Biochemist: How does a minibinder grip a mostly greasy patch of helix, edged by prolines and a few polar groups? That is the problem posed by this site on the DNA/RNA-binding protein Alba.

The target sequence is: MSNEPKVIYVGRKPPMNYVLGIITSFAGPDAKEVIVKARGQAIKTAVDAVEIARRRFMTKLNISKISIGTEEMPPREGENRSRSISTIEITLTQQ

The starting binder is: SDKAFILTLKIVAIVVKINKIESSGKPLTPEDKKELRKLKKEKRKLRRQFDKEAEREYKEANQ

Backbone model:
């Protein structure tokens, strides 16, 4: 266990995968704060996962901070243009 | 899905049991070590089932 906050990166898996990650991160002895990070289309999945965790599993889960932004990404292979992608960070704590 | 939800509950229950043993502040007895091995083995089994189900559902939803 590290002293750093737990970070969950949301990708292309179903929201329940990330719900499991959130809940189990708080079941550990040292977890006080979990940060859920997502980019692009995964932002919807991240919000869904946080809300499922809060509404169905952890009624004392608190959303303490939401940060949004933009990241500049290199072109994919075979593409010439750089890409901009929206980002979100959702900070979760237990009451 | 209902299957992933149930697996989530089962996995969380095991994590709570593991944490209770590991966070007692006392040296682990041989019985504690045996129980931890059993719990960690079962957790791995359930996690594999969860990953398979979640991946199948995700691929189907994104077709």
């Amino acid at each position: 266990m590290s002293n750093e906050p737990k970070v969950i990166y949301v990708g292309r898996k179903p929201p329940m995968n990330y719900v499991l990650g959130i809940i189990t991160s708080f079941a550990g002895p040292d977890a006080k704060e979990v940060i859920v990070k997502a980019r692009g289309q995964a932002i919807k999945t991240a919000v869904d996962a946080v809300e499922i965790a809060r509404r169905r599993f952890m009624t004392k889960l608190n959303i303490s901070k939401i940060s949004i932004g933009t990241e500049e990404m290199p072109p994919r292979e075979g593409e010439n243009r750089s890409r901009s992608i929206s980002t979100i960070e959702i900070t979760l704590t237990q009451q | 899905s209902d299957k992933a939800f149930i697996l989530t509950l089962k996995i969380v229950a095991i994590v709570v049991k593991i944490n209770k043993i590991e966070s007692s502040g006392k040296p682990l007895t041989p019985e504690d070590k045996k129980e931890l091995r059993k719990l960690k083995k079962e957790k791995r089994k359930l996690r594999r089932q969860f990953d398979k189900e979640a991946e199948r559902e995700y691929k189907e939803a994104n077709q």

Structural biologist: Every structure and outcome here is computed, and none is measured in an assay. Binder helix 1 sets F5, T8 and L9 against target F57, I11 against target L20 and V12 against target I23. From helix 2, binder R47 and F50 reach target L20, while binder A54 and Y58 cover target P14. Each step mutates the best binder so far, the reference.

Biochemist: What does N19Y/D51T do?

Structural biologist: It is expected to reduce affinity. Binder N19 hydrogen-bonds to the backbone of target A27, and binder D51 grazes target N17. Losing that hydrogen bond may matter, but the variant has no reliable pose to show it.

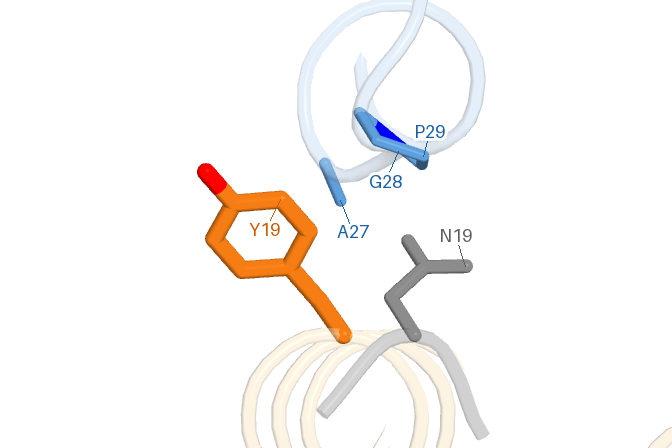
N19Y near target A27, G28 and P29, with the old side chain gray, the new one orange and target residues blue. Here and below, any dashes link polar atoms that lie close in one sampled model; the description keeps to bonds found in a majority of the models.

Biochemist: And A4T/F5S?

Structural biologist: This pair is also expected to reduce affinity. Binder F5 lies against target R56 and F57, whereas binder A4 only brushes target M16. The new pose is uncertain, though serine presumably cannot replace the ring's broad surface.

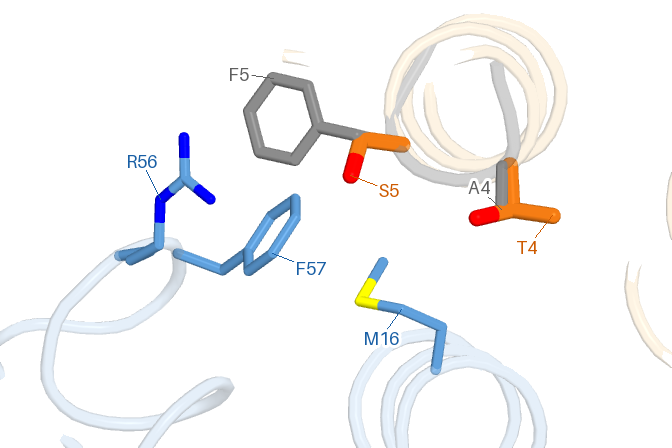
A4T/F5S laid onto the reference pose, beside target M16, R56 and F57.

Biochemist: What about T8I/V16A/Y58H?

Structural biologist: That is expected to enhance affinity greatly, and it becomes the reference. Where binder T8 meets target F57, I8 reaches target V19 and L20 too. Binder position 16 has no lasting contact either way, and H58 keeps the contact with target P14. Replacing a hydroxyl with hydrocarbon plausibly suits this greasy patch, although the three mutations share the result.

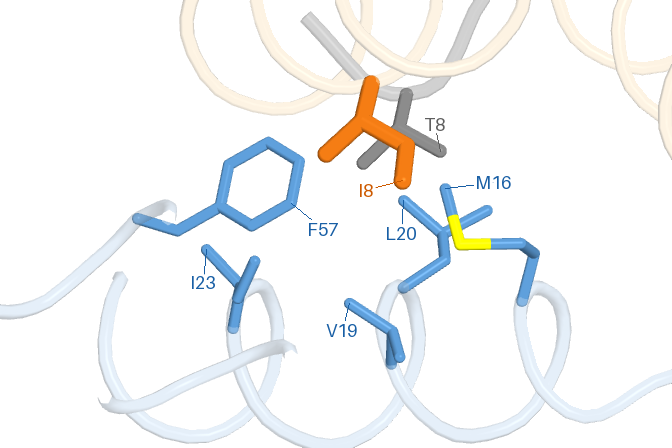
T8I among target M16, V19, L20, I23 and F57.

Biochemist: How does F5W/N19W/F50N fare?

Structural biologist: A large reduction in affinity is expected, with no dependable pose. In the reference, binder F5 touches target R56 and F57, binder N19 meets target A27 and P29, and binder F50 covers target M16, N17 and L20. The tryptophans may crowd their sites, and asparagine offers little nonpolar surface.

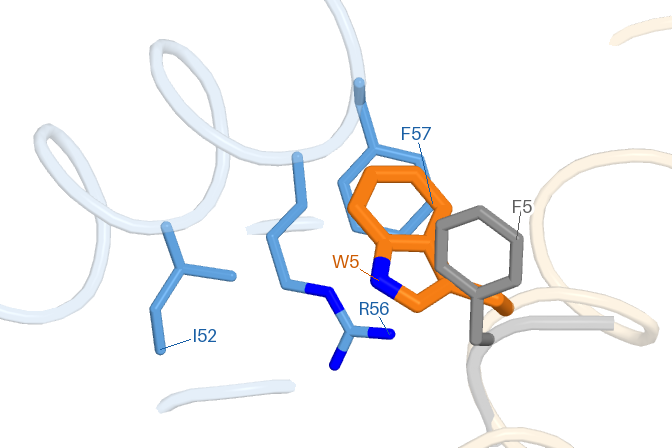
F5W laid onto the reference pose, near target I52, R56 and F57.

Biochemist: What follows from I8F/E55Y?

Structural biologist: It is expected to reduce affinity sharply. Binder I8 nestles among target V19, L20 and F57, while binder E55 skims target P14. A rigid ring may not fit where isoleucine does, but the variant cannot be placed with confidence.

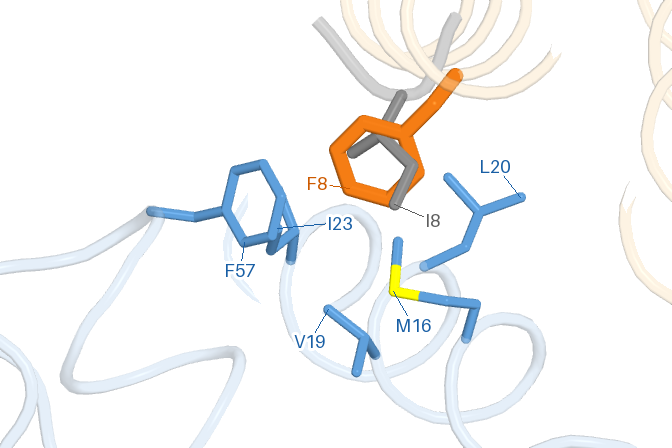
I8F with target M16, V19, L20, I23 and F57.

Biochemist: And V12T/L28Y?

Structural biologist: This step is expected to enhance affinity, so both mutations enter the reference. Binder T12, similar to valine in shape, keeps the contact with target I23. Binder loop position 28 makes no steady contact before or after. Binder V15 gains packing against target T24, which may help, but neither mutation can be credited alone.

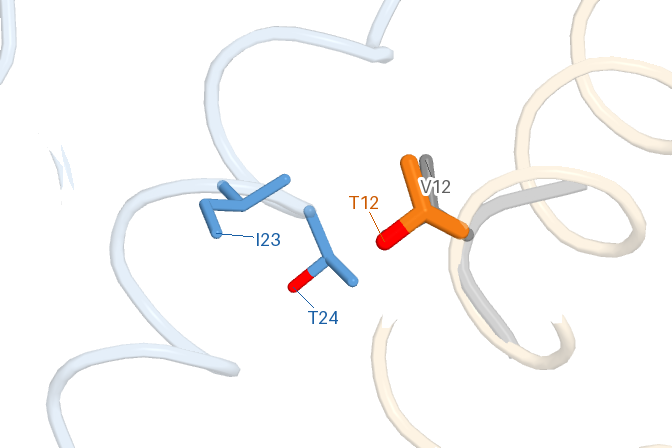
V12T beside target I23 and T24.

Biochemist: What happens with V15Y/R47Y?

Structural biologist: Expected affinity is greatly reduced. Binder V15 touches target T24 and A27, but Y15 retains only T24. Binder Y47 rests on target L20, as the arginine does. Perhaps a compact side chain fits better at the end of the target helix, though either tyrosine could be responsible.

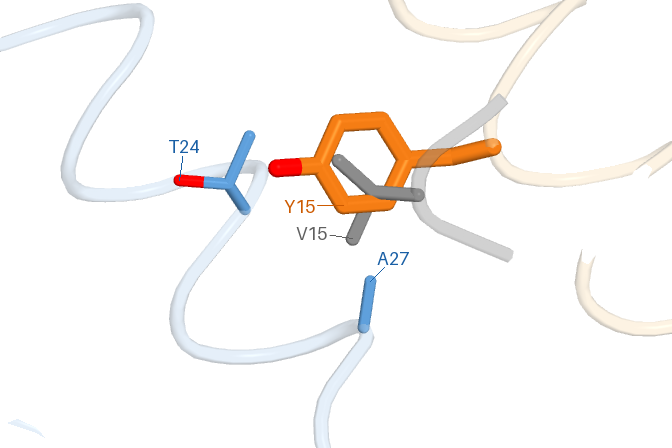
V15Y beside target T24 and A27.

Biochemist: How about F5W/I8F/F50M?

Structural biologist: These are expected to reduce affinity severely, and no trustworthy pose emerges. Together, the original side chains cover target M16, N17, V19, L20, R56 and F57. All the replacements are hydrophobic, which suggests that shape matters as well as greasiness.

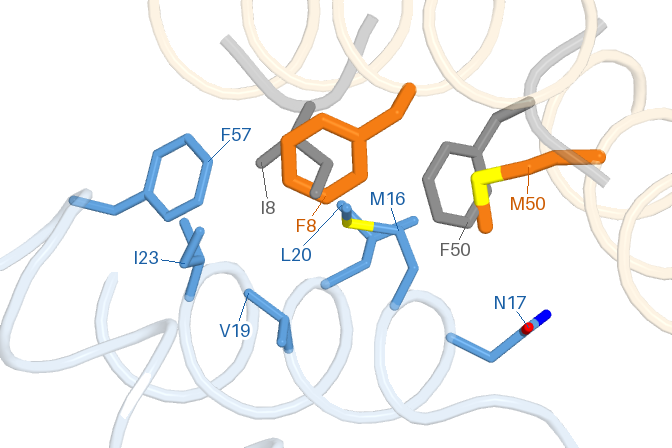
I8F/F50M with target M16, N17, V19, L20, I23 and F57.

Biochemist: And F5L/N19F/D51Q?

Structural biologist: Again, a large reduction in affinity is expected. Binder L5 keeps target F57 but loses target R56. Binder F19 rests on target G28, giving up the hydrogen bond to target A27. Binder Q51 preserves the aspartate's hydrogen bond to target N17, while binder R47 leaves target L20. These losses may add up.

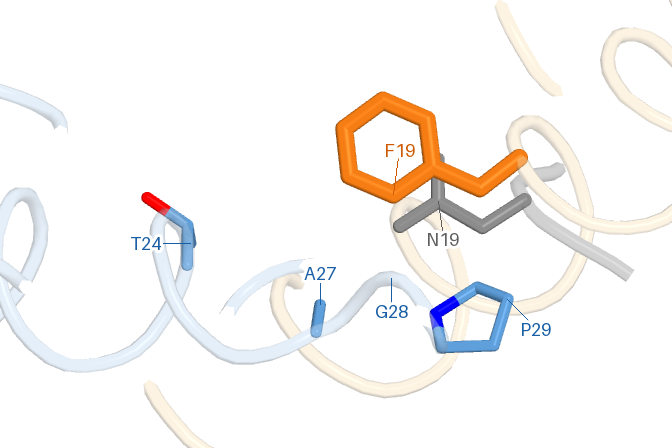
N19F near target T24, A27, G28 and P29.

Biochemist: What does K26P/T29S do?

Structural biologist: It is expected to leave affinity about the same, so the reference stays. Both positions lie in the binder's loop, and neither engages the target steadily in either form.

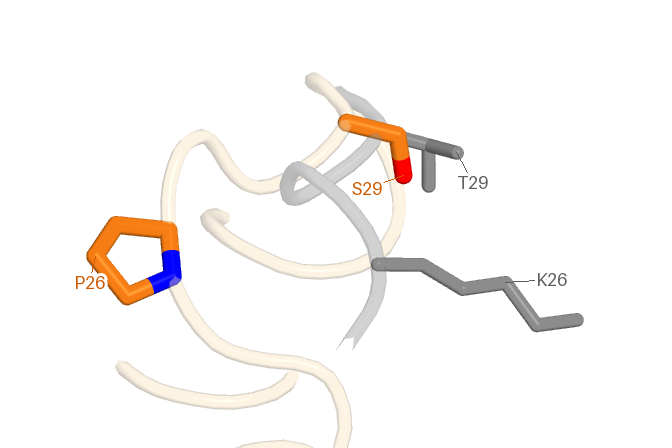
K26P/T29S, with the old binder laid onto the new pose and no target residue close enough to draw.

Biochemist: And K20R/K43R?

Structural biologist: Expected affinity is essentially unchanged, and the pair is not kept. Both mutations preserve positive charge, at binder positions without persistent target contact.

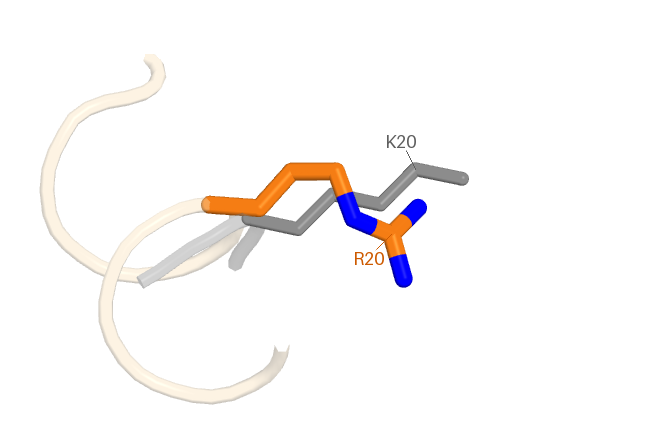
K20R, with no target residue near enough to show.

Biochemist: What comes of A4S/F50R?

Structural biologist: It is expected to reduce affinity greatly. Binder A4 hardly meets target M16, but binder F50 spreads over target M16, N17 and L20. A charge on that largely nonpolar surface is probably costly, although the variant's placement is unresolved.

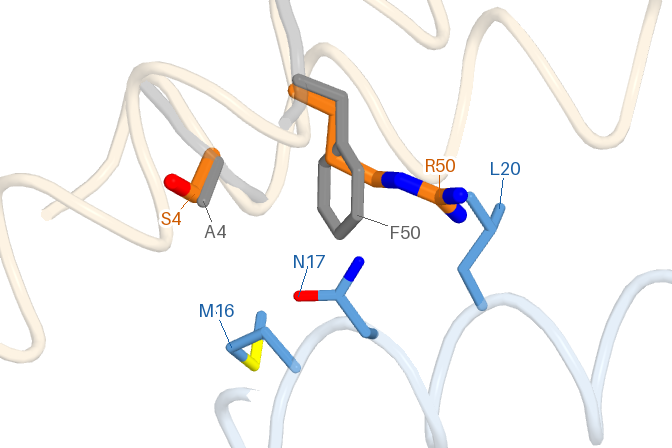
A4S/F50R laid onto the reference pose, beside target M16, N17 and L20.

Biochemist: How does I8M/E55D/H58E compare?

Structural biologist: A steep reduction in affinity is expected. Binder M8 adds target M16 and I23 to the isoleucine's contacts, but binder L9 loses target F57 and binder A54 loses target P14. Binder D55 still grazes that proline, and binder E58 still lies against it. Methionine may shift the helix, or glutamate may suit proline less well than a ring does. Wider contact at one position is no guarantee of a better interface.

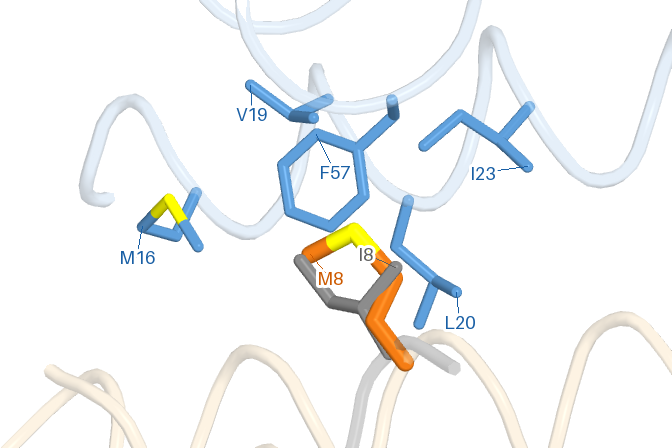
I8M among target M16, V19, L20, I23 and F57.

Biochemist: And I8L/Y28L?

Structural biologist: That too is expected to reduce affinity strongly. Binder L8 keeps target V19, L20 and F57 and adds target M16, while binder position 28, back to leucine, still lacks steady contact. The contacts do not explain the result, and either mutation could contribute.

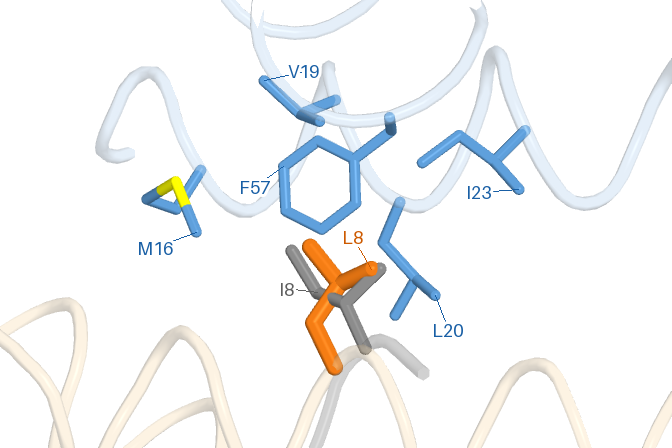
I8L with target M16, V19, L20, I23 and F57.

Biochemist: What about K20R/E53A?

Structural biologist: The pair is expected to enhance affinity and joins the reference. Neither position holds a target contact before or after, but binder H58 gains target P15 as binder A54 loses target P14. Since K20R/K43R makes little difference, E53A may be acting indirectly, perhaps by favoring the helix, but it is not tested alone.

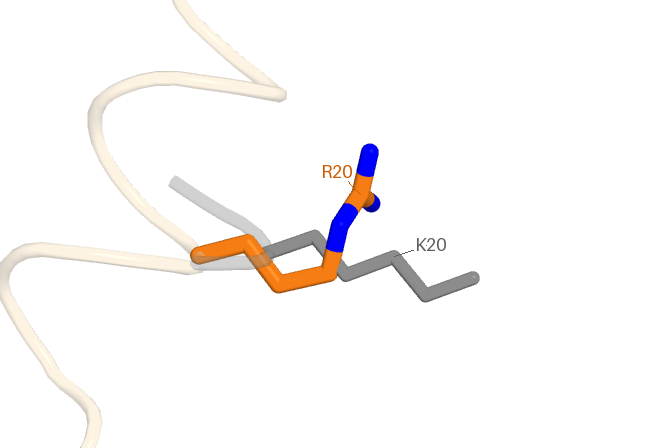
K20R, with no target residue within drawing range.

Biochemist: And I8K/R47T?

Structural biologist: Affinity is expected to be greatly reduced, with no credible pose. Binder I8 now contacts target M16, V19, L20, I23 and F57, where lysine would probably bury a charge. R47T removes a like charge near target K13, but may also sacrifice packing against target L20.

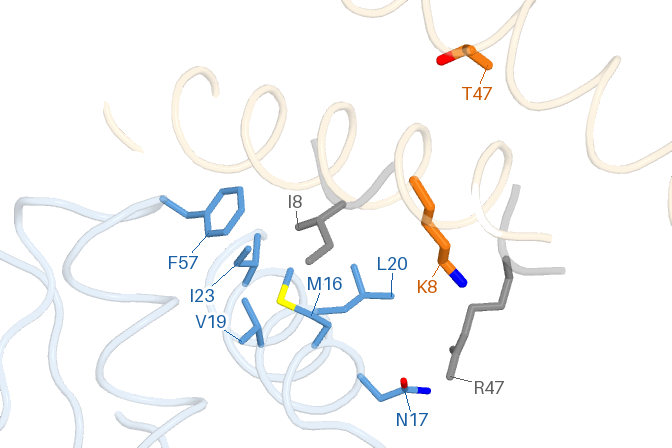
I8K/R47T with target M16, N17, V19, L20, I23 and F57.

Biochemist: What does F5Y/A16G/H58N do?

Structural biologist: It is expected to reduce affinity. Binder Y5 retains target R56 and F57, but binder G16 loses a faint touch on target A27, and binder N58 keeps target P14 without P15. Binder S23 also leaves target P29. Thinner packing at both ends may be the cause, and glycine could loosen the helix.

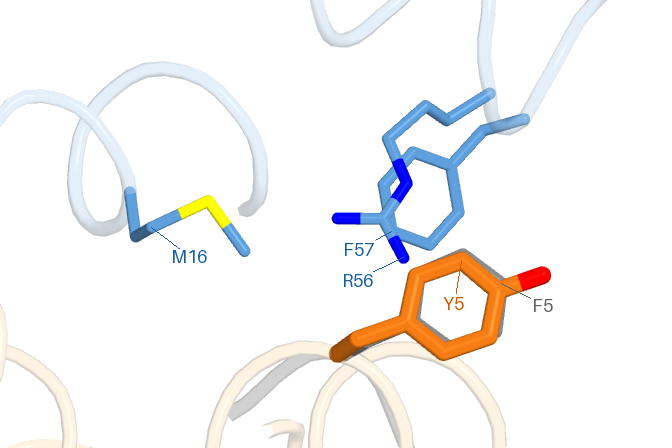
F5Y beside target M16, R56 and F57.

Biochemist: Which design is best overall?

Structural biologist: The one carrying T8I/V12T/V16A/K20R/L28Y/E53A/Y58H. Together these mutations are expected to enhance affinity greatly over the start, and the interface is predicted with confidence.

Its sequence is: SDKAFILILKITAIVAKINRIESSGKPYTPEDKKELRKLKKEKRKLRRQFDKAAEREHKEANQ

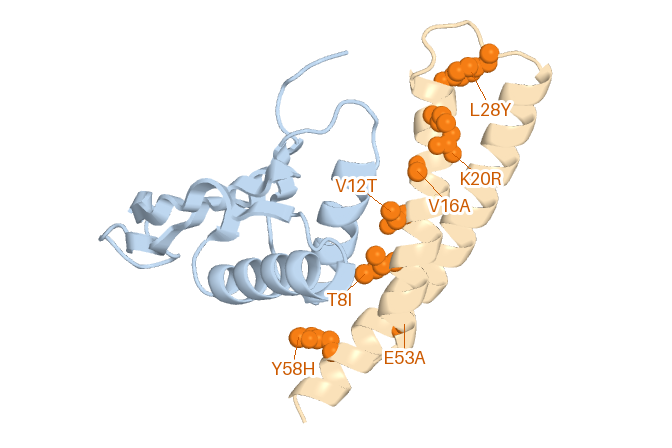
The final complex, with the target pale blue, the binder pale orange and side chains that differ from the start as orange spheres.

Biochemist: So what does this target want from a binder?

Structural biologist: The predictions favor a closely fitted hydrophobic center: isoleucine at binder position 8 among target M16, V19, L20, I23 and F57, with phenylalanine at 5 against target R56 and F57 and at 50 over target M16, N17 and L20. Binder L9, I11, T12 and R47 extend that packing. At one edge, they favor compact binder V15 and small polar N19 and S23, the latter two resting on target G28 and P29. At the other, binder H58 lays its ring on target P14 and P15.

They disfavor designs that put charged or small polar residues in the center, reshape its hydrophobic side chains, or place aromatics at binder positions 15 and 19. Because the mutations come in groups, each of these preferences remains an inference.